# Editing a minibinder against a quorum-sensing-regulated virulence factor

The target is a quorum-sensing-regulated virulence factor from unclassified Caudoviricetes, or possibly one domain of it.

Target sequence: MALCKYSLKDKMLIGKYKHHTIQDAIDINPSYVDWLRVHAKNNFEIDEIAEAYLVDRLALFAISNMNKHLNNKNIKYKKK

Starting minibinder: MSKIIKKLKKKFEKLLKKEGFSDKQIKRGAKFFELAAEGYVKNNPHIANDEEVLTRLMMALFKVVKRELKSQ

Structure prediction before any mutation:
């Protein structure tokens, strides 16, 4: 039964980013949206386009956090 | 490094090996995954023990690493 399948332009009906579009929520905090998808899956299902967008943003978010973490520790990452 | 990230790092290495990358490429890609996953968990501690969510992160990062290694 397909109760609700969100597209990027649909607004969040629940949670932290209620009244924001799915795309906005993913842009701000993709880890939260992914967590919602896993743990609230009976009430939060996204379409294939939104899923692909989420996956891409998860990777970018993790890379950004990694770089910030390394810089905050004043640790120089040496690749050479 | 968490027990789950260590487990997924091994899976990440197997995925890279299956794609035919060299041992050096596999080591670099797996280290990249490890650092990214540790940063992700640090900023999202509630998922530190959530293997399902971390596996989804692994697959997202695999897509990026595969593209980067092929561009070299």
């Amino acid at each position: 039964m397909a109760l609700c399948k969100y597209s990027l332009k649909d607004k969040m009906l629940i949670g932290k980013y209620k009244h924001h579009t799915i795309q906005d929520a993913i842009d701000i905090n993709p880890s939260y949206v992914d967590w919602l998808r896993v743990h609230a899956k009976n009430n939060f299902e996204i379409d294939e386009i939104a899923e692909a967008y989420l996956v891409d943003r998860l990777a970018l978010f993790a890379i950004s956090n990694m770089n910030k973490h390394l810089n905050n520790k004043n640790i120089k990452y040496k690749k050479k | 490094m968490s027990k789950i990230i260590k487990k997924l790092k091994k899976k990440f290495e197997k995925l890279l090996k299956k794609e035919g990358f060299s041992d050096k490429q596999i080591k670099r890609g797996a280290k990249f995954f490890e650092l990214a996953a540790e940063g992700y968990v640090k900023n999202n501690p509630h998922i530190a023990n959530d293997e399902e969510v971390l596996t989804r992160l692994m697959m997202a990062l695999f897509k990026v690493v595969k593209r980067e290694l092929k561009s070299q």

Every structure and binding effect described here is a computer prediction, not a measurement.

1. The first variant makes Y40I and N43Q in the binder's second helix. Tyr40 rests against the target's Ser31, Leu58, Phe61 and Ala62, and Asn43 hydrogen-bonds to target Asn65. The predicted effect is negative, and the starting design remains the incumbent. No reliable complex emerges, but isoleucine may be too short to cover the ring's patch.

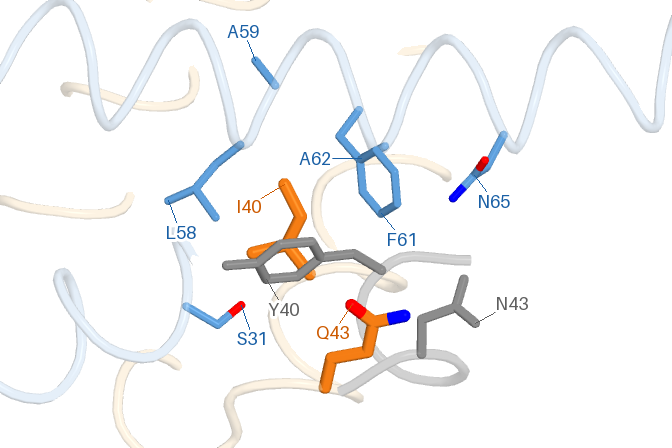
Y40I and N43Q near target Ser31, Leu58, Phe61, Ala62 and Asn65, with old side chains gray, new ones orange and target residues blue. The close-ups each come from a single predicted structure, whose polar contacts are dashed; some don't hold up in repeat predictions, and the text doesn't count them.

2. A36L and K42F alter the same helix, where Ala36 touches target Met66 and Lys42 hydrogen-bonds to target His69. This variant is predicted to bind worse. Its placement is uncertain, though leucine may crowd Met66, and phenylalanine cannot make lysine's hydrogen bond.

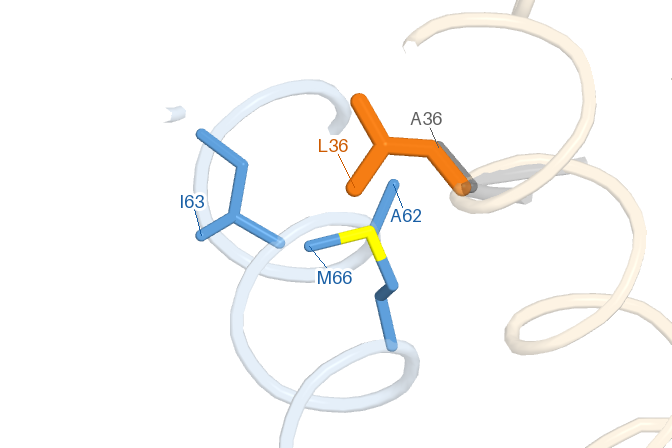
A36L beside target Ala62, Ile63 and Met66.

3. A36I comes with R56E in the third helix. Ala36 meets target Met66, while Arg56 forms salt bridges with the target's Asp34 and Glu51, close to its positively charged Arg37. Predicted binding worsens, with no dependable pose. Glutamate would face two acidic residues, which probably outweighs any attraction to Arg37.

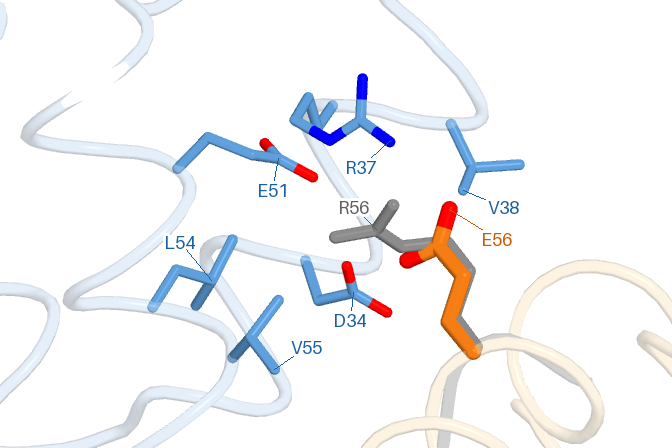
R56E overlaid on the earlier design's pose, near target Asp34, Arg37 and Glu51.

4. Next come L35I, R56V, L61N and K63N. Leu35 touches target Met66 and Tyr77, Arg56 pairs with target Asp34 and Glu51, Leu61 lies against target Ala59, and Lys63 has no steady partner. The predicted effect is negative, and the binder finds no clear position. Removing the salt bridges and turning a hydrophobic contact polar are both plausible causes.

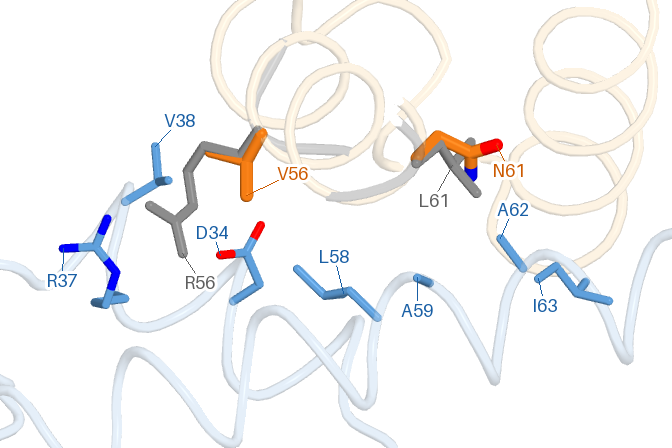
R56V and L61N overlaid on the earlier design's pose, near target Asp34, Arg37, Ala59 and Ile63.

5. I47F changes the loop between the second and third helices, where Ile47 grazes target Trp35. V53I lengthens a third-helix side chain that touches target Val38. The variant is predicted to bind far better and becomes the incumbent. Phe47 now packs against target Ser31 and Trp35, and Ile53 reaches Asp34 as well as Val38. Binder Arg56 gains Val38 and moves clear of target Arg37, while binder His46 loses its packing with Trp35. The larger hydrophobic side chains likely fill this region better, though their contributions cannot be separated.

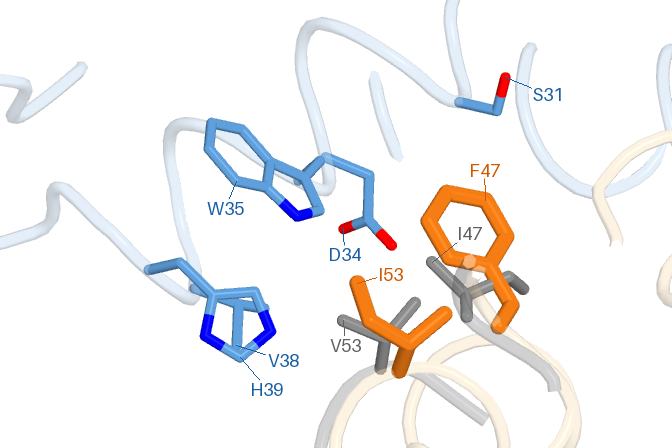
V53I and I47F against target Ser31, Asp34, Trp35 and Val38.

6. N43E and L61W replace residues that touch target Asn65 and Ala59, respectively. The predicted effect is strongly negative. Without a trustworthy pose the cause is open, but tryptophan may be too bulky to fit against the target's helix.

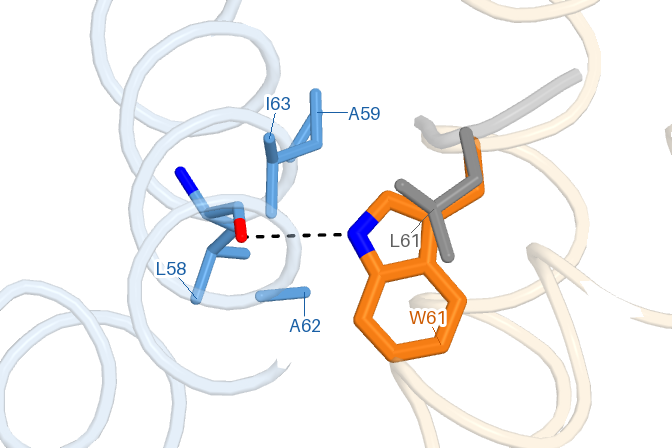
L61W near target Leu58, Ala59, Ala62 and Ile63.

7. E52A and L61V shorten two side chains in the third helix. Glu52 rests on target Val38, and Leu61 on target Ala59. This pair is predicted to bind much worse. Ala52 only brushes Val38, Val61 only brushes target Ala62, and binder Tyr40 loses its contact with Ala62. The shorter residues seem to leave the interface loosely packed.

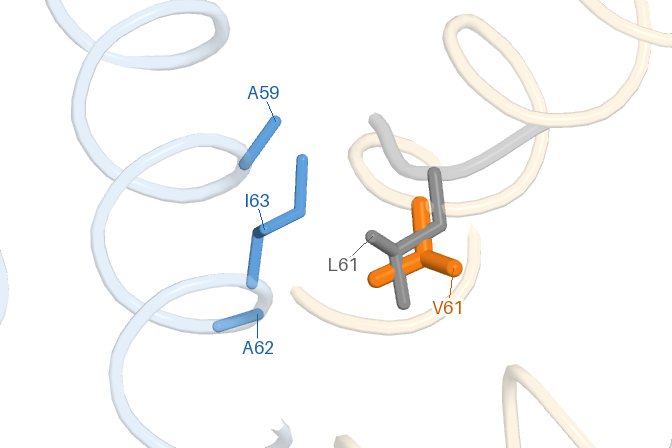
L61V near target Ala59, Ala62 and Ile63.

8. F47R and K63H change the ring lying against target Ser31 and Trp35, and a lysine that in the incumbent forms a salt bridge with target Asp56. Predicted binding falls sharply, and no convincing complex forms. Arginine probably replaces the ring's hydrophobic packing poorly, while the shorter, mostly neutral histidine is unlikely to keep the bridge.

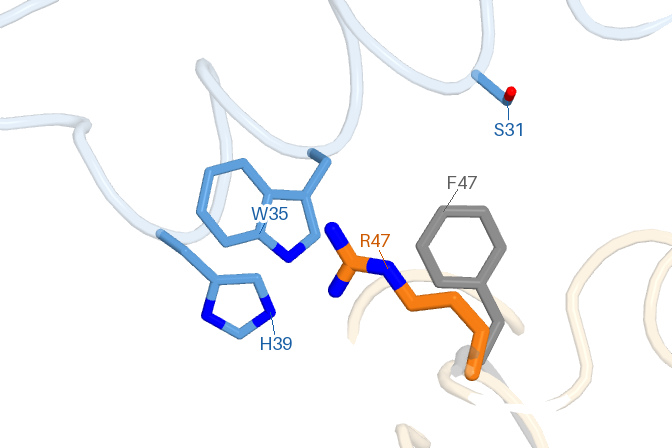
F47R overlaid on the earlier design's pose, near target Ser31, Trp35 and His39.

9. A36L returns, this time with Y40M. Ala36 touches target Met66, and Tyr40 spans target Ser31, Leu58, Phe61 and Ala62. The variant is predicted to bind far worse. Its pose is unresolved, but as in the first two variants, crowding at 36 or losing the flat ring at 40 could be responsible.

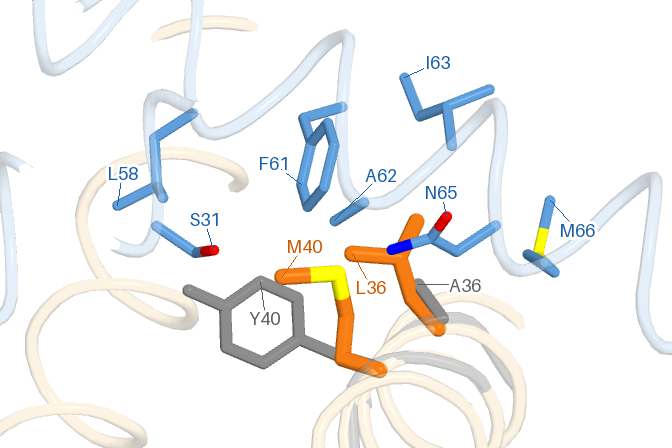
Y40M and A36L overlaid on the earlier design's pose, near target Ser31, Phe61, Ala62 and Met66.

10. G39A adds a methyl group in the second helix, where Gly39 barely reaches target Asn65. N44E changes a loop residue that skims target Ser31 and Phe61. The predicted effect is positive, and both edits join the incumbent. Ala39 packs against target Asn65 and Met66, while Glu44 has no lasting contact. Alanine may fill a small gap and steady the helix, though it is not tested alone.

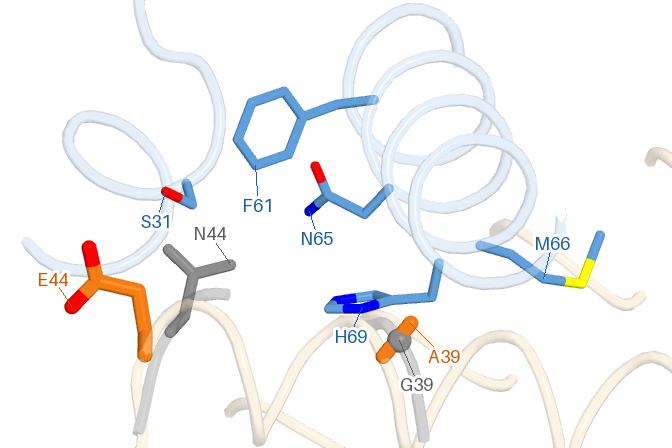
G39A and N44E near target Ser31, Phe61, Asn65 and Met66.

11. A36W and E52Y put aromatic rings in place of residues touching target Met66 and Val38, respectively. The predicted effect is large and negative, with no reliable docking. Tryptophan fits the idea that position 36 has little spare room, although the tyrosine may also contribute.

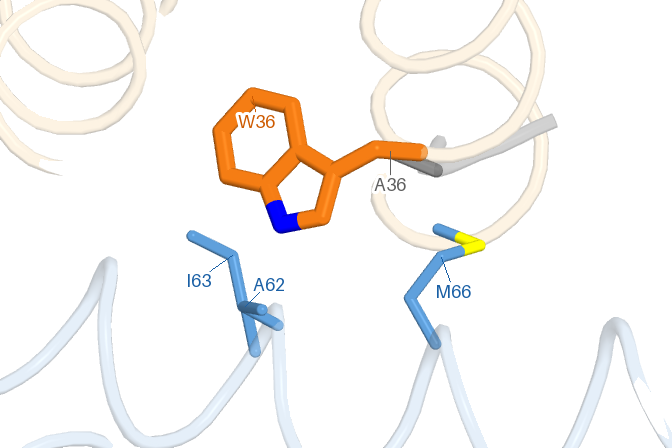
A36W beside target Ala62, Ile63 and Met66.

12. This variant combines D23K, N43A, H46Q and E52Q. Asp23 has no steady target contact, Asn43 touches target Asn65, His46 grazes target Trp35, and Glu52 rests on target Val38. It is predicted to bind better and takes over as the incumbent. Ala43 now meets target Phe61, Gln52 keeps Val38, and neither Lys23 nor Gln46 holds a contact. Binder Tyr40 gains a hydrogen bond to target Ser31 but loses Leu58, binder Glu44 settles against Ser31 and Phe61, and binder Ile53 gives up a contact with Trp35. A smaller residue at 43 may let its neighbors repack, but no single edit can take the credit.

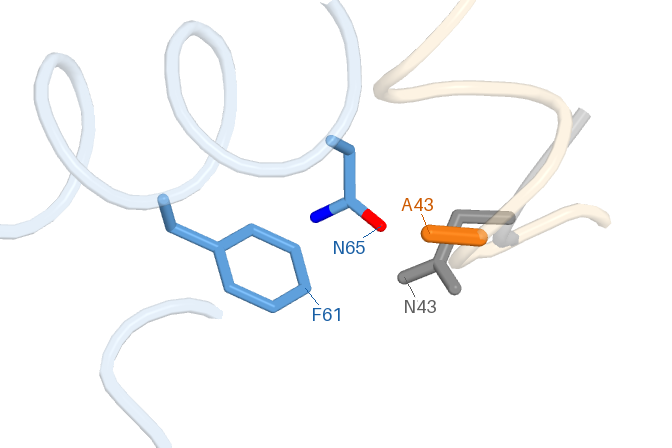
N43A near target Phe61 and Asn65.

13. R28E and A30G fall early in the second helix. Arg28 touches target Lys80, and Ala30 has no regular partner. Predicted binding is essentially unchanged, so the incumbent stays. Neither new residue holds a target contact, which suggests that the one with Lys80 matters little.

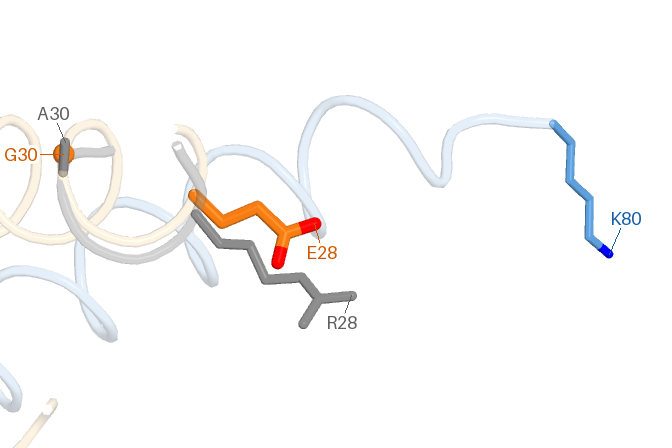
R28E and A30G, with target Lys80.

14. R28N is paired with E44Y. Arg28 touches target Lys80, and Glu44 lies against target Ser31 and Phe61. This variant is predicted to bind much worse, and its position is uncertain. Since Arg28 looked dispensable in the previous variant, a bulky ring at 44 is the likelier cause.

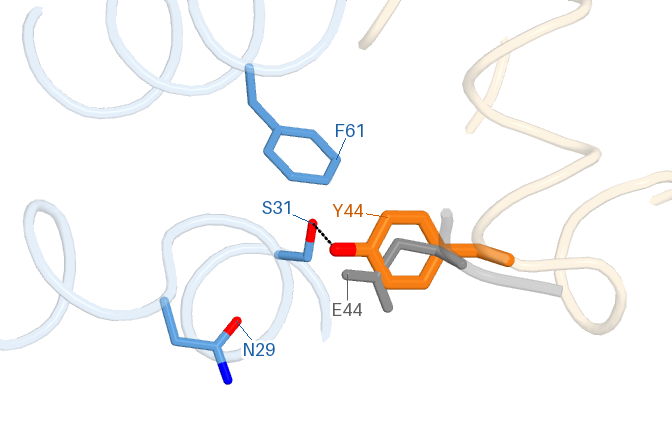
E44Y near target Asn29, Ser31 and Phe61.

15. A36K and K63R replace the alanine now nestled against target Ala62 and Met66, and the lysine paired with target Asp56. The predicted effect is strongly negative, with no credible pose. Arginine preserves the charge at 63, so suspicion falls mainly on pushing a long, charged lysine into the hydrophobic spot at 36.

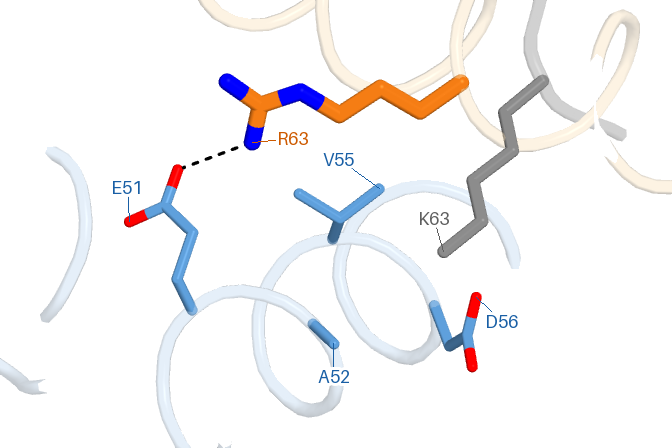
K63R near target Glu51, Val55 and Asp56.

16. R28L, L35M, F47W and V64D arrive together. On the target, Arg28 touches Lys80, Leu35 touches Met66, Phe47 touches Trp35, and Val64 grazes Ala59 and Ile63. The variant is predicted to bind far worse, and the incumbent stays. No dependable complex shows why, though aspartate would put a charge beside hydrophobic residues and tryptophan may overfill the space at 47.

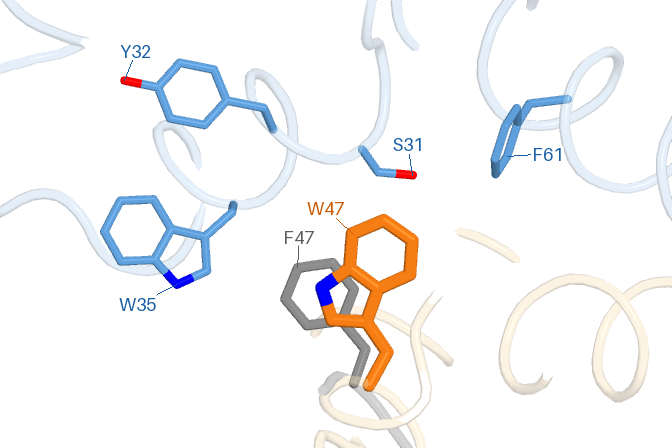
F47W overlaid on the earlier design's pose, near target Ser31, Tyr32, Trp35 and Phe61.

The best design overall is variant 12, which carries D23K, G39A, N43A, N44E, H46Q, I47F, E52Q and V53I. It is predicted to bind far better than the start, with a confidently modelled interface.

Final sequence: MSKIIKKLKKKFEKLLKKEGFSKKQIKRGAKFFELAAEAYVKAEPQFANDEQILTRLMMALFKVVKRELKSQ

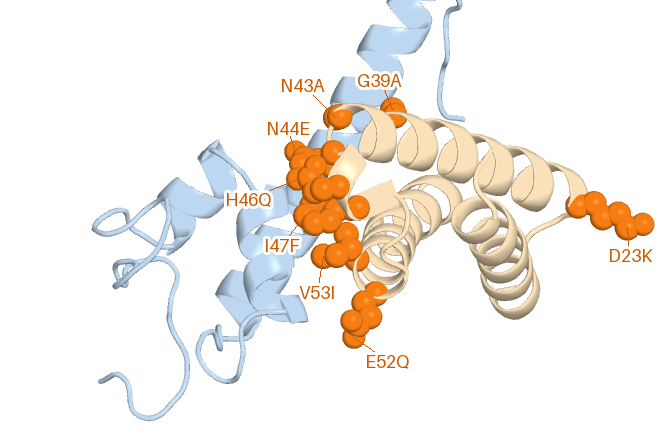
The final complex, with the target pale blue, the binder pale orange and side chains that differ from the start as orange spheres.

The predictions favor close hydrophobic packing along the target's helix from Val55 to Met66. Binder Phe32, Leu35, Ala60 and Leu61 supply much of it, with small alanines at 36, 39 and 43 and a tyrosine at 40 that covers target Phe61 and hydrogen-bonds to Ser31. At the target's Trp35 and Val38, they favor phenylalanine at binder position 47, isoleucine at 53 and a medium-length side chain such as glutamine at 52. Polar contacts complete the interface: binder Arg56 pairs with target Asp34 and Glu51, binder Lys63 with target Asp56, and binder Asp50 with target His39.

The changes to avoid are enlarging the binder's Ala36, removing its Tyr40 ring, putting a bulky ring at 44, giving up the charge on Arg56, and replacing Phe47, Leu61 or Lys63. Every such change came with other edits, so these are patterns in the predictions rather than isolated effects.